# Mutating a nanobody against an Armatimonas phospholipid phosphatase

The target, a membrane-associated phospholipid phosphatase from Armatimonas (possibly one domain of it): MRIFLAAGIAALTLALAPRVQAQTGLPDRPTARFFSGSGNVAFLAGGLLASDRREGVRALVTSTVVVTGLKYSTRERRPDGSTHDSFPSGHASAAFTIAGMAAARAHSGTEAALWYLGAGLIADSRVTLKRHYPHDVVVGGLLGLLVARSPALRLRF

The starting nanobody: QVKLEESGGGLVQAGGSLRLSCAASERTLGLSLFAWFRQAPGAEREFVAVISWNVGITYYADSVKGRFTISRDNAKVTVYLQMNNLKREDTAVYFCAVFRPGGGDDPDDPSVYWGQGTQVTVSS

Backbone model:
Amino acid sequence: MRIFLAAGIAALTLALAPRVQAQTGLPDRPTARFFSGSGNVAFLAGGLLASDRREGVRALVTSTVVVTGLKYSTRERRPDGSTHDSFPSGHASAAFTIAGMAAARAHSGTEAALWYLGAGLIADSRVTLKRHYPHDVVVGGLLGLLVARSPALRLRF
Amino acid sequence: QVKLEESGGGLVQAGGSLRLSCAASERTLGLSLFAWFRQAPGAEREFVAVISWNVGITYYADSVKGRFTISRDNAKVTVYLQMNNLKREDTAVYFCAVFRPGGGDDPDDPSVYWGQGTQVTVSS
């Protein structure tokens, strides 16, 4: 349990670390669009299939409702100037929610780490595309981890 | 912008059947969880059933398990709730909802959508 939580924090930290890798030609805008788009969909669907189905659905619904409420409450302007729903990142929240749910059933530490790495790449893609500030994805990811680790916080239905 | 239109409600005798439809105005690109909720007069809105659009995972409230079936038609972008062996306790306004994890990052595309509801009345 503690190892997987630490891996989740490490993945979120790596996704938000200085962009030295991006300066050297690591994931660019097309790669970021993949992780924000079809890659995100595949990741969430795969994670849901890998999780306890009932609790995975509950966790995703909970994360979605909370993020929606926070976006309406805070009205933070996005880095690209487009809208006032920046805080917190929905992509980061959903990705770390399902990564935490899938990692709880992982057969090895390596498998669990790969789930958190994928969530970190999704979160990083949002900052690369200027859709969110780093703090938006950090808070979104932490919210997702909390929902994944705390069954009592999930909406009961 | 996605709009949800419920249909198929009505008056039915106990033991009868109805099929509710929830048509989405356009295909969503993200992971989508389509759900049915219901609300009887003076009661809280309660969960009925959910289907994950992308992978077909379903889950039901205990009170309807074995009697209700949720399904999807990808071509029509429509979710159905087949309600069999209806009881008086099933009388309520039935609401379709869509939850879109991660999708609510766009200003014109909220992560939660609700339909207007359709009345189901089960007579004795």

All structures and binding effects described here were computed, not measured. Numbering runs sequentially along each chain and follows no antibody scheme.

The site had two parts. One was a largely hydrophobic helical surface including target Leu44, Ala45, Leu48, Leu49, Val57, Val61 and Val65, bordered by Arg54 and the terminal Phe157. The other was a basic pocket formed by target Lys71, Arg78, His91, Arg126, Arg131 and His132. The nanobody's CDR1 and CDR2 loops lay against the helices, while CDR3 crossed them and reached into the pocket. Each step mutated the running best and was compared with it.

## Step 1: V112Q

V112Q scored far below the starting design. In CDR3, Val112 had grazed target Thr64 and Thr68. Glutamine grazed only Thr68, and binder Phe99 lost contact with target Val65. A longer, polar side chain may have unsettled the nearby hydrophobic packing.

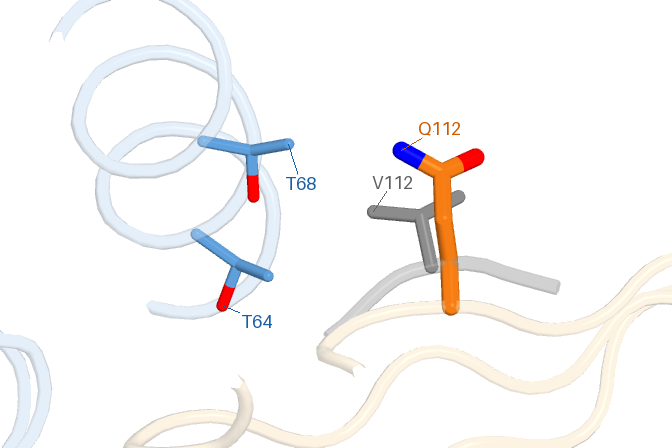
V112Q beside target Thr64 and Thr68, with the old side chain gray, the new one orange and target residues blue. Dashes in these pictures mark polar contacts in a single prediction; only those that persist from model to model count as bonds in the text.

## Step 2: D105Q

D105Q left predicted affinity about level. Asp105 of CDR3 had formed salt bridges with target Lys71, Arg78 and Arg126, along with hydrogen bonds to His91 and His132. Neutral glutamine kept no steady contact, and the pose shifted. Binder Asp109 now paired with target Lys71 and Arg78, which may have compensated. The starting design remained the running best.

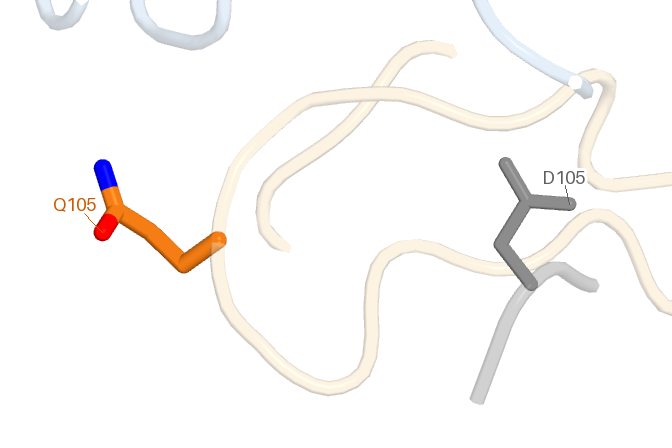
D105Q, with the old binder laid onto the new pose and no target residue close enough to draw.

## Step 3: T28I

T28I was predicted to bind better and became the running best. Neither threonine nor isoleucine at this CDR1 position touched the target steadily, so the contacts did not explain the gain.

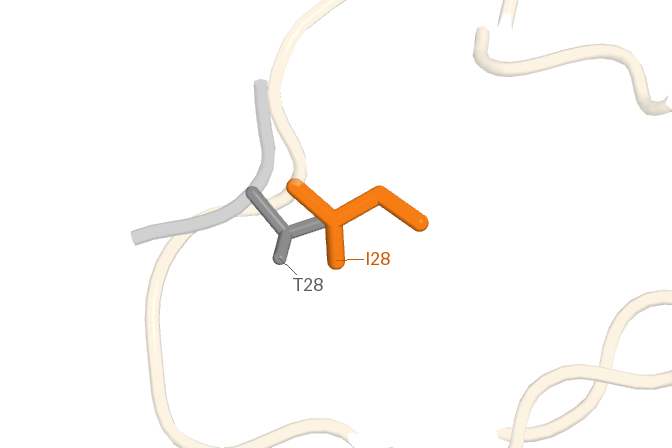
T28I, with no target residue near enough to draw.

## Step 4: S52W

Predicted affinity fell sharply with S52W. Ser52 of CDR2 had only brushed target Leu48, whereas tryptophan rested against both Ala45 and Leu48. However, binder Val50, Val55 and Phe99 lost their respective contacts with target Val57, Leu49 and Val65. The bulky ring probably wedged its neighbours away from the helices, a cost that new polar contacts at binder Asp105 did not offset.

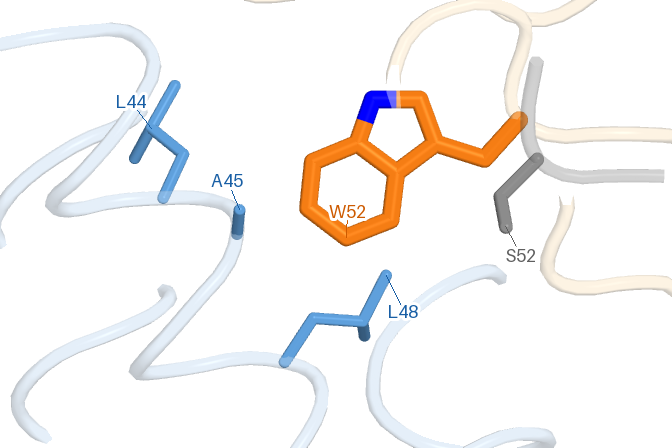
S52W with target Leu44, Ala45 and Leu48.

## Step 5: F99L

F99L scored far below the running best. The CDR3 phenylalanine had covered target Val61 and Val65, while leucine touched Val61 and Thr64 instead. Binder Tyr59 also lost its hydrogen bond to target Arg54, and binder Lys65 came near that like-charged arginine. Leucine was hydrophobic too, so the ring's size and shape probably mattered.

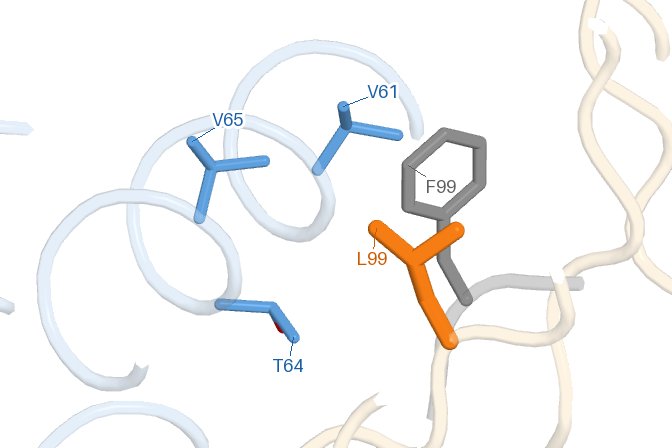
F99L with target Val61, Thr64 and Val65.

## Step 6: V112T

V112T was predicted to be harmful. Threonine kept valine's light contact with target Thr64 and Thr68, although the hydrogen bond from binder Tyr59 to target Arg54 disappeared. Threonine is close to valine in shape but carries a hydroxyl. Together with the glutamine result, this suggested that the position preferred a nonpolar side chain.

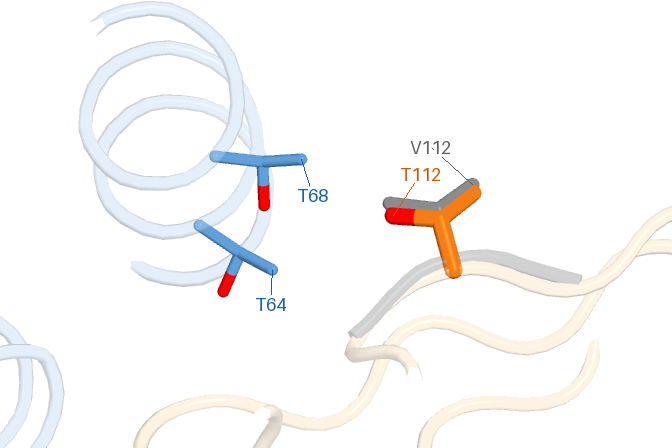
V112T next to target Thr64 and Thr68.

## Step 7: Y59I

With Y59I, predicted affinity rose, and the mutation joined T28I in the running best. Tyr59 of CDR2 had hydrogen-bonded to target Arg54 and the backbone of Phe157. Isoleucine gave up those bonds and nestled among target Arg54, Val57, Arg58 and Phe157, while binder Ile57 replaced Val50 against target Val57. An arginine has a hydrocarbon stem beneath its charged tip, so this patch plausibly rewarded nonpolar packing more than exposed hydrogen bonds.

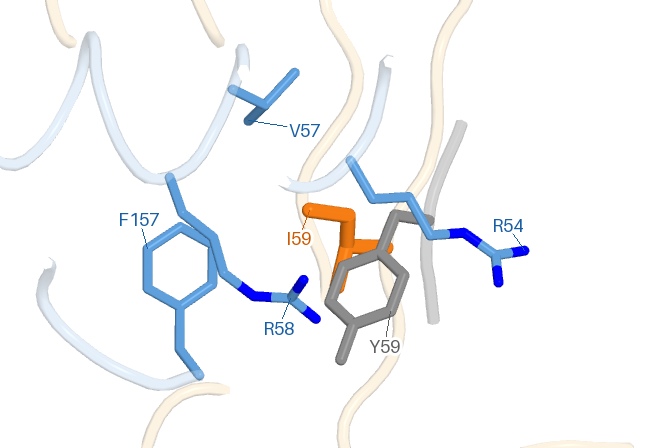
Y59I among target Arg54, Val57, Arg58 and Phe157.

## Step 8: V55L

The V55L variant was predicted to bind worse. Val55 of CDR2 had sat against target Ala45 and Leu49, and leucine added Leu48 to these. The contacts alone did not account for the loss, though compact valine may simply have fitted better.

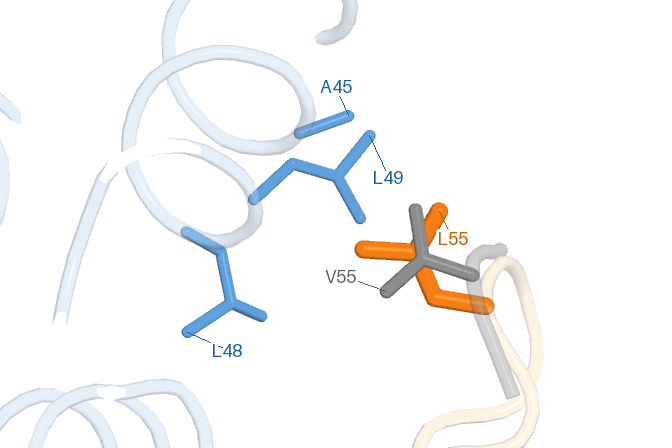
V55L with target Ala45, Leu48 and Leu49.

## Step 9: G102F

G102F was predicted to be very harmful. Gly102 of CDR3 had made a backbone hydrogen bond to target His91. Phenylalanine lost that bond and pressed against target Asn40, Leu44, His91 and Ala94. Glycine needs little room and allows unusual backbone angles, so the ring probably crowded the pocket entrance or strained the loop.

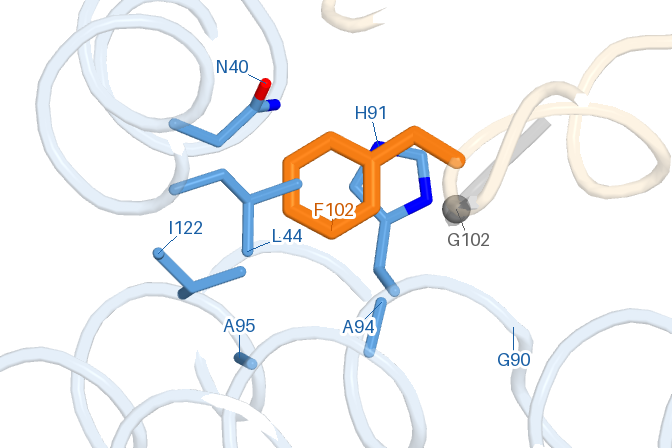
G102F surrounded by target residues including Asn40, Leu44, His91 and Ala94.

## Step 10: S52V

S52V was predicted to be harmless but no help, and serine stayed. Valine made firmer contact with target Leu48, while binder Ile57 lost target Val57 and binder Ile59 lost target Arg58. The position apparently had room for a small side chain, though not for tryptophan.

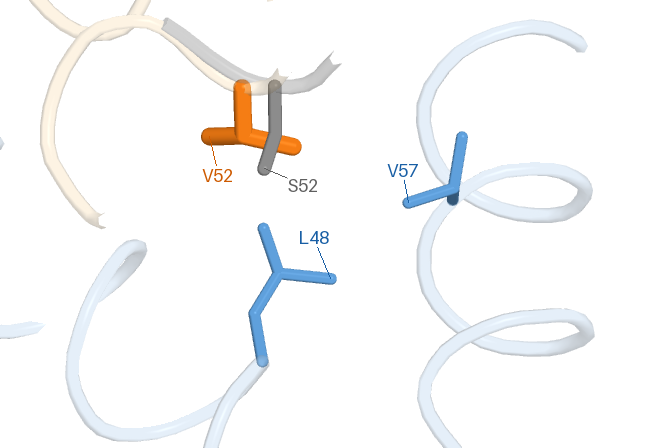
S52V near target Leu48 and Val57.

## Step 11: I59D

Predicted affinity dropped with I59D. Aspartate formed a salt bridge with target Arg54 but abandoned isoleucine's contacts with Val57, Arg58 and Phe157. Exposed charges give up favorable interactions with water when they pair, so the bridge probably returned less than the lost packing. As with tyrosine, polar bonding to the arginine did not match isoleucine's fit.

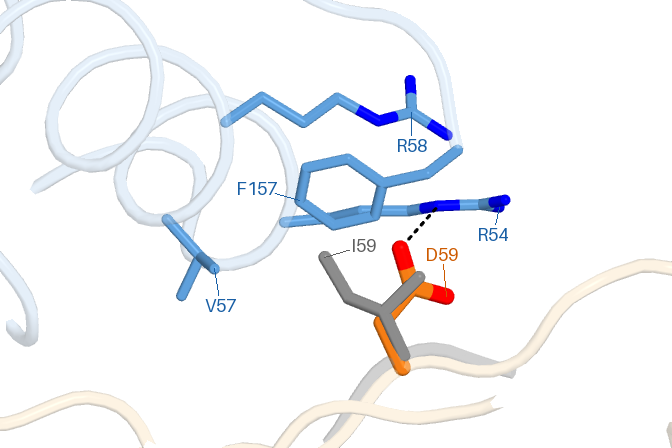
I59D with target Arg54, Val57, Arg58 and Phe157.

## Step 12: L33I

L33I scored above the running best and was carried forward with T28I/Y59I. Leu33 of CDR1 had touched target Val57, and isoleucine reached Val61 as well. Binder Val50 also gained contact with target Phe157, and binder Ile57 with target Arg54. The two side chains are isomers, so moving the branch probably improved the fit along the helix without adding bulk.

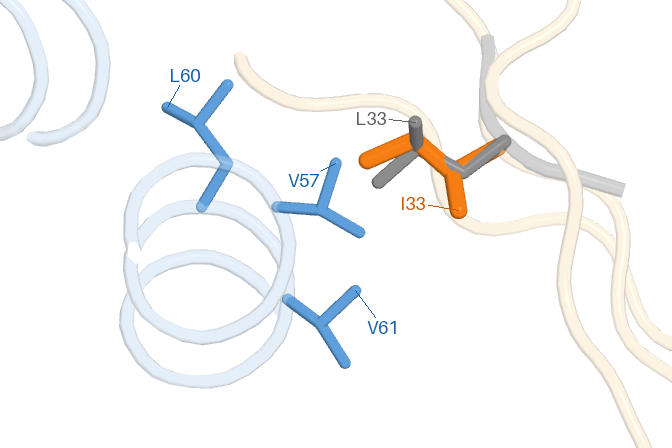
L33I against target Val57, Leu60 and Val61.

## Step 13: T58I

T58I scored level with the running best and was not kept. Thr58 of CDR2 had hydrogen-bonded to target Arg54 through its backbone, whereas isoleucine only skimmed that residue. Neither the bond nor the side chain seemed decisive.

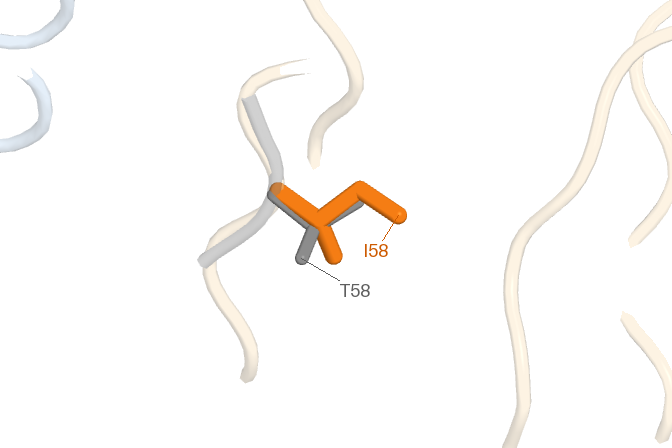
T58I, with no target residue close enough to show.

## Step 14: P107K

P107K made no clear difference to predicted binding, so proline remained. Pro107 of CDR3 had leaned on target Thr83 and Arg131, which lysine touched only lightly. Even a positive charge seemed tolerable at this rim of the basic pocket, perhaps because it could point into solvent.

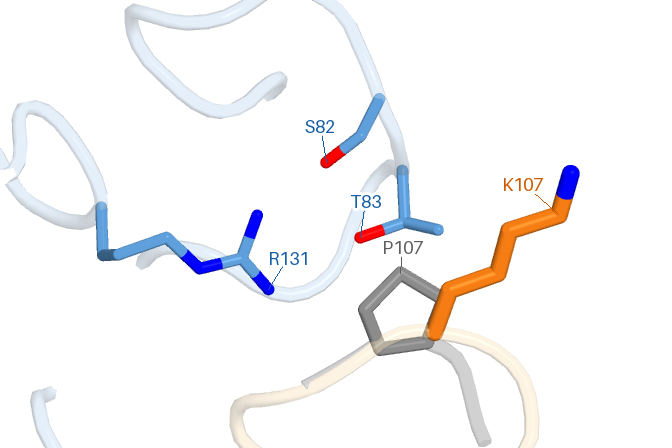
P107K beside target Ser82, Thr83 and Arg131.

## Step 15: I57N

I57N was predicted to weaken binding. Ile57 of CDR2 had lain among target Leu48, Arg53, Arg54 and Val57. Asparagine kept only Arg53, hydrogen-bonding to its backbone. Binder Thr58 and Ile59 also lost contacts, and binder Lys65 approached target Arg54. A polar amide was probably a poor substitute in this hydrophobic cluster.

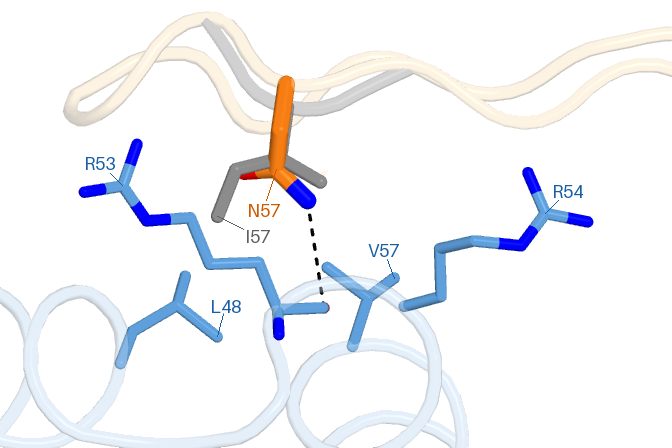
I57N with target Leu48, Arg53, Arg54 and Val57.

## Step 16: P107G

Predicted affinity held steady with P107G, which was not adopted. Glycine lost proline's contact with target Thr83 and merely grazed Arg131. Since lysine had also been tolerated, proline's packing and rigidity apparently contributed little.

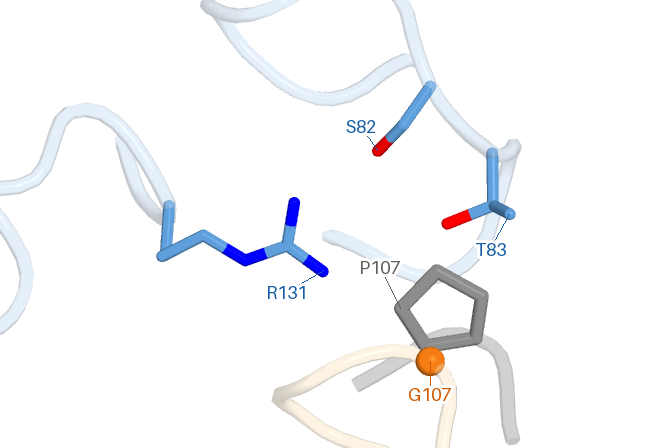
P107G near target Ser82, Thr83 and Arg131.

## Step 17: G104H

G104H scored about the same as the running best, and glycine was retained. Gly104 of CDR3 had made a backbone hydrogen bond to target Arg78. Histidine lost it and brushed target Arg126, while binder Val112 settled against target Thr68. There seemed to be room for a ring here, unlike at position 102.

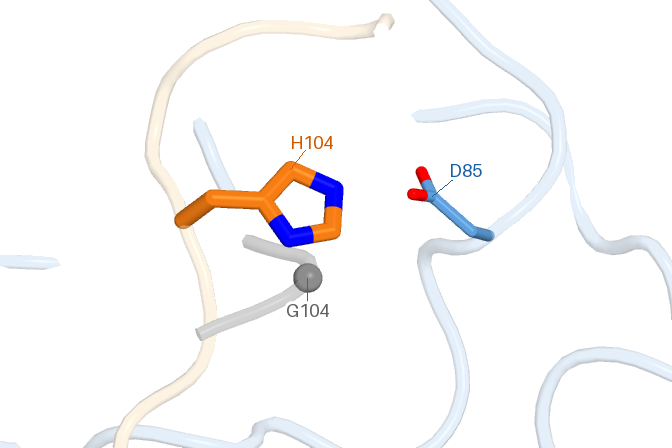
G104H with target Asp85.

## The final design: T28I/L33I/Y59I

The best design overall carried T28I/L33I/Y59I and was predicted to bind far better than the start, with a confidently modelled interface.

Its sequence: QVKLEESGGGLVQAGGSLRLSCAASERILGLSIFAWFRQAPGAEREFVAVISWNVGITIYADSVKGRFTISRDNAKVTVYLQMNNLKREDTAVYFCAVFRPGGGDDPDDPSVYWGQGTQVTVSS

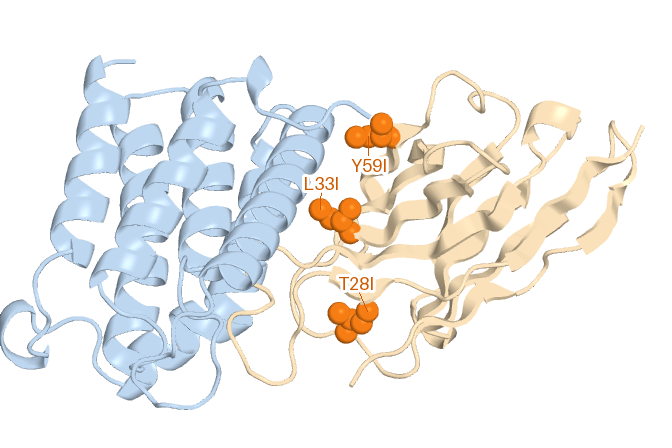
The final complex, with the target pale blue, the binder pale orange and side chains differing from the start as orange spheres.

## What this target wants from a binder

The predictions favored closely fitted hydrophobic side chains along the helices. Binder Ile33, Ile57 and Ile59 gathered around target Val57, Val55 met target Ala45 and Leu49, and Phe99 covered target Val61 and Val65. Valine outscored polar alternatives at binder position 112, and isoleucine helped at position 28 for reasons the contacts did not reveal.

At the basic pocket, the predictions favored keeping glycine at binder position 102. Binder Asp105 and Asp106 paired with the pocket's positive charges in the final model, although Asp105 had proved replaceable in a shifted pose where Asp109 supplied an acid. Binder positions 58, 104 and 107 tolerated the changes tried.

The predictions disfavored large rings at binder positions 52 and 102, leucine at 55 or 99, and trading hydrophobic packing for polar bonds at 57 or 59. Extra contacts alone did not raise predicted affinity, and side-chain shape appeared to matter more.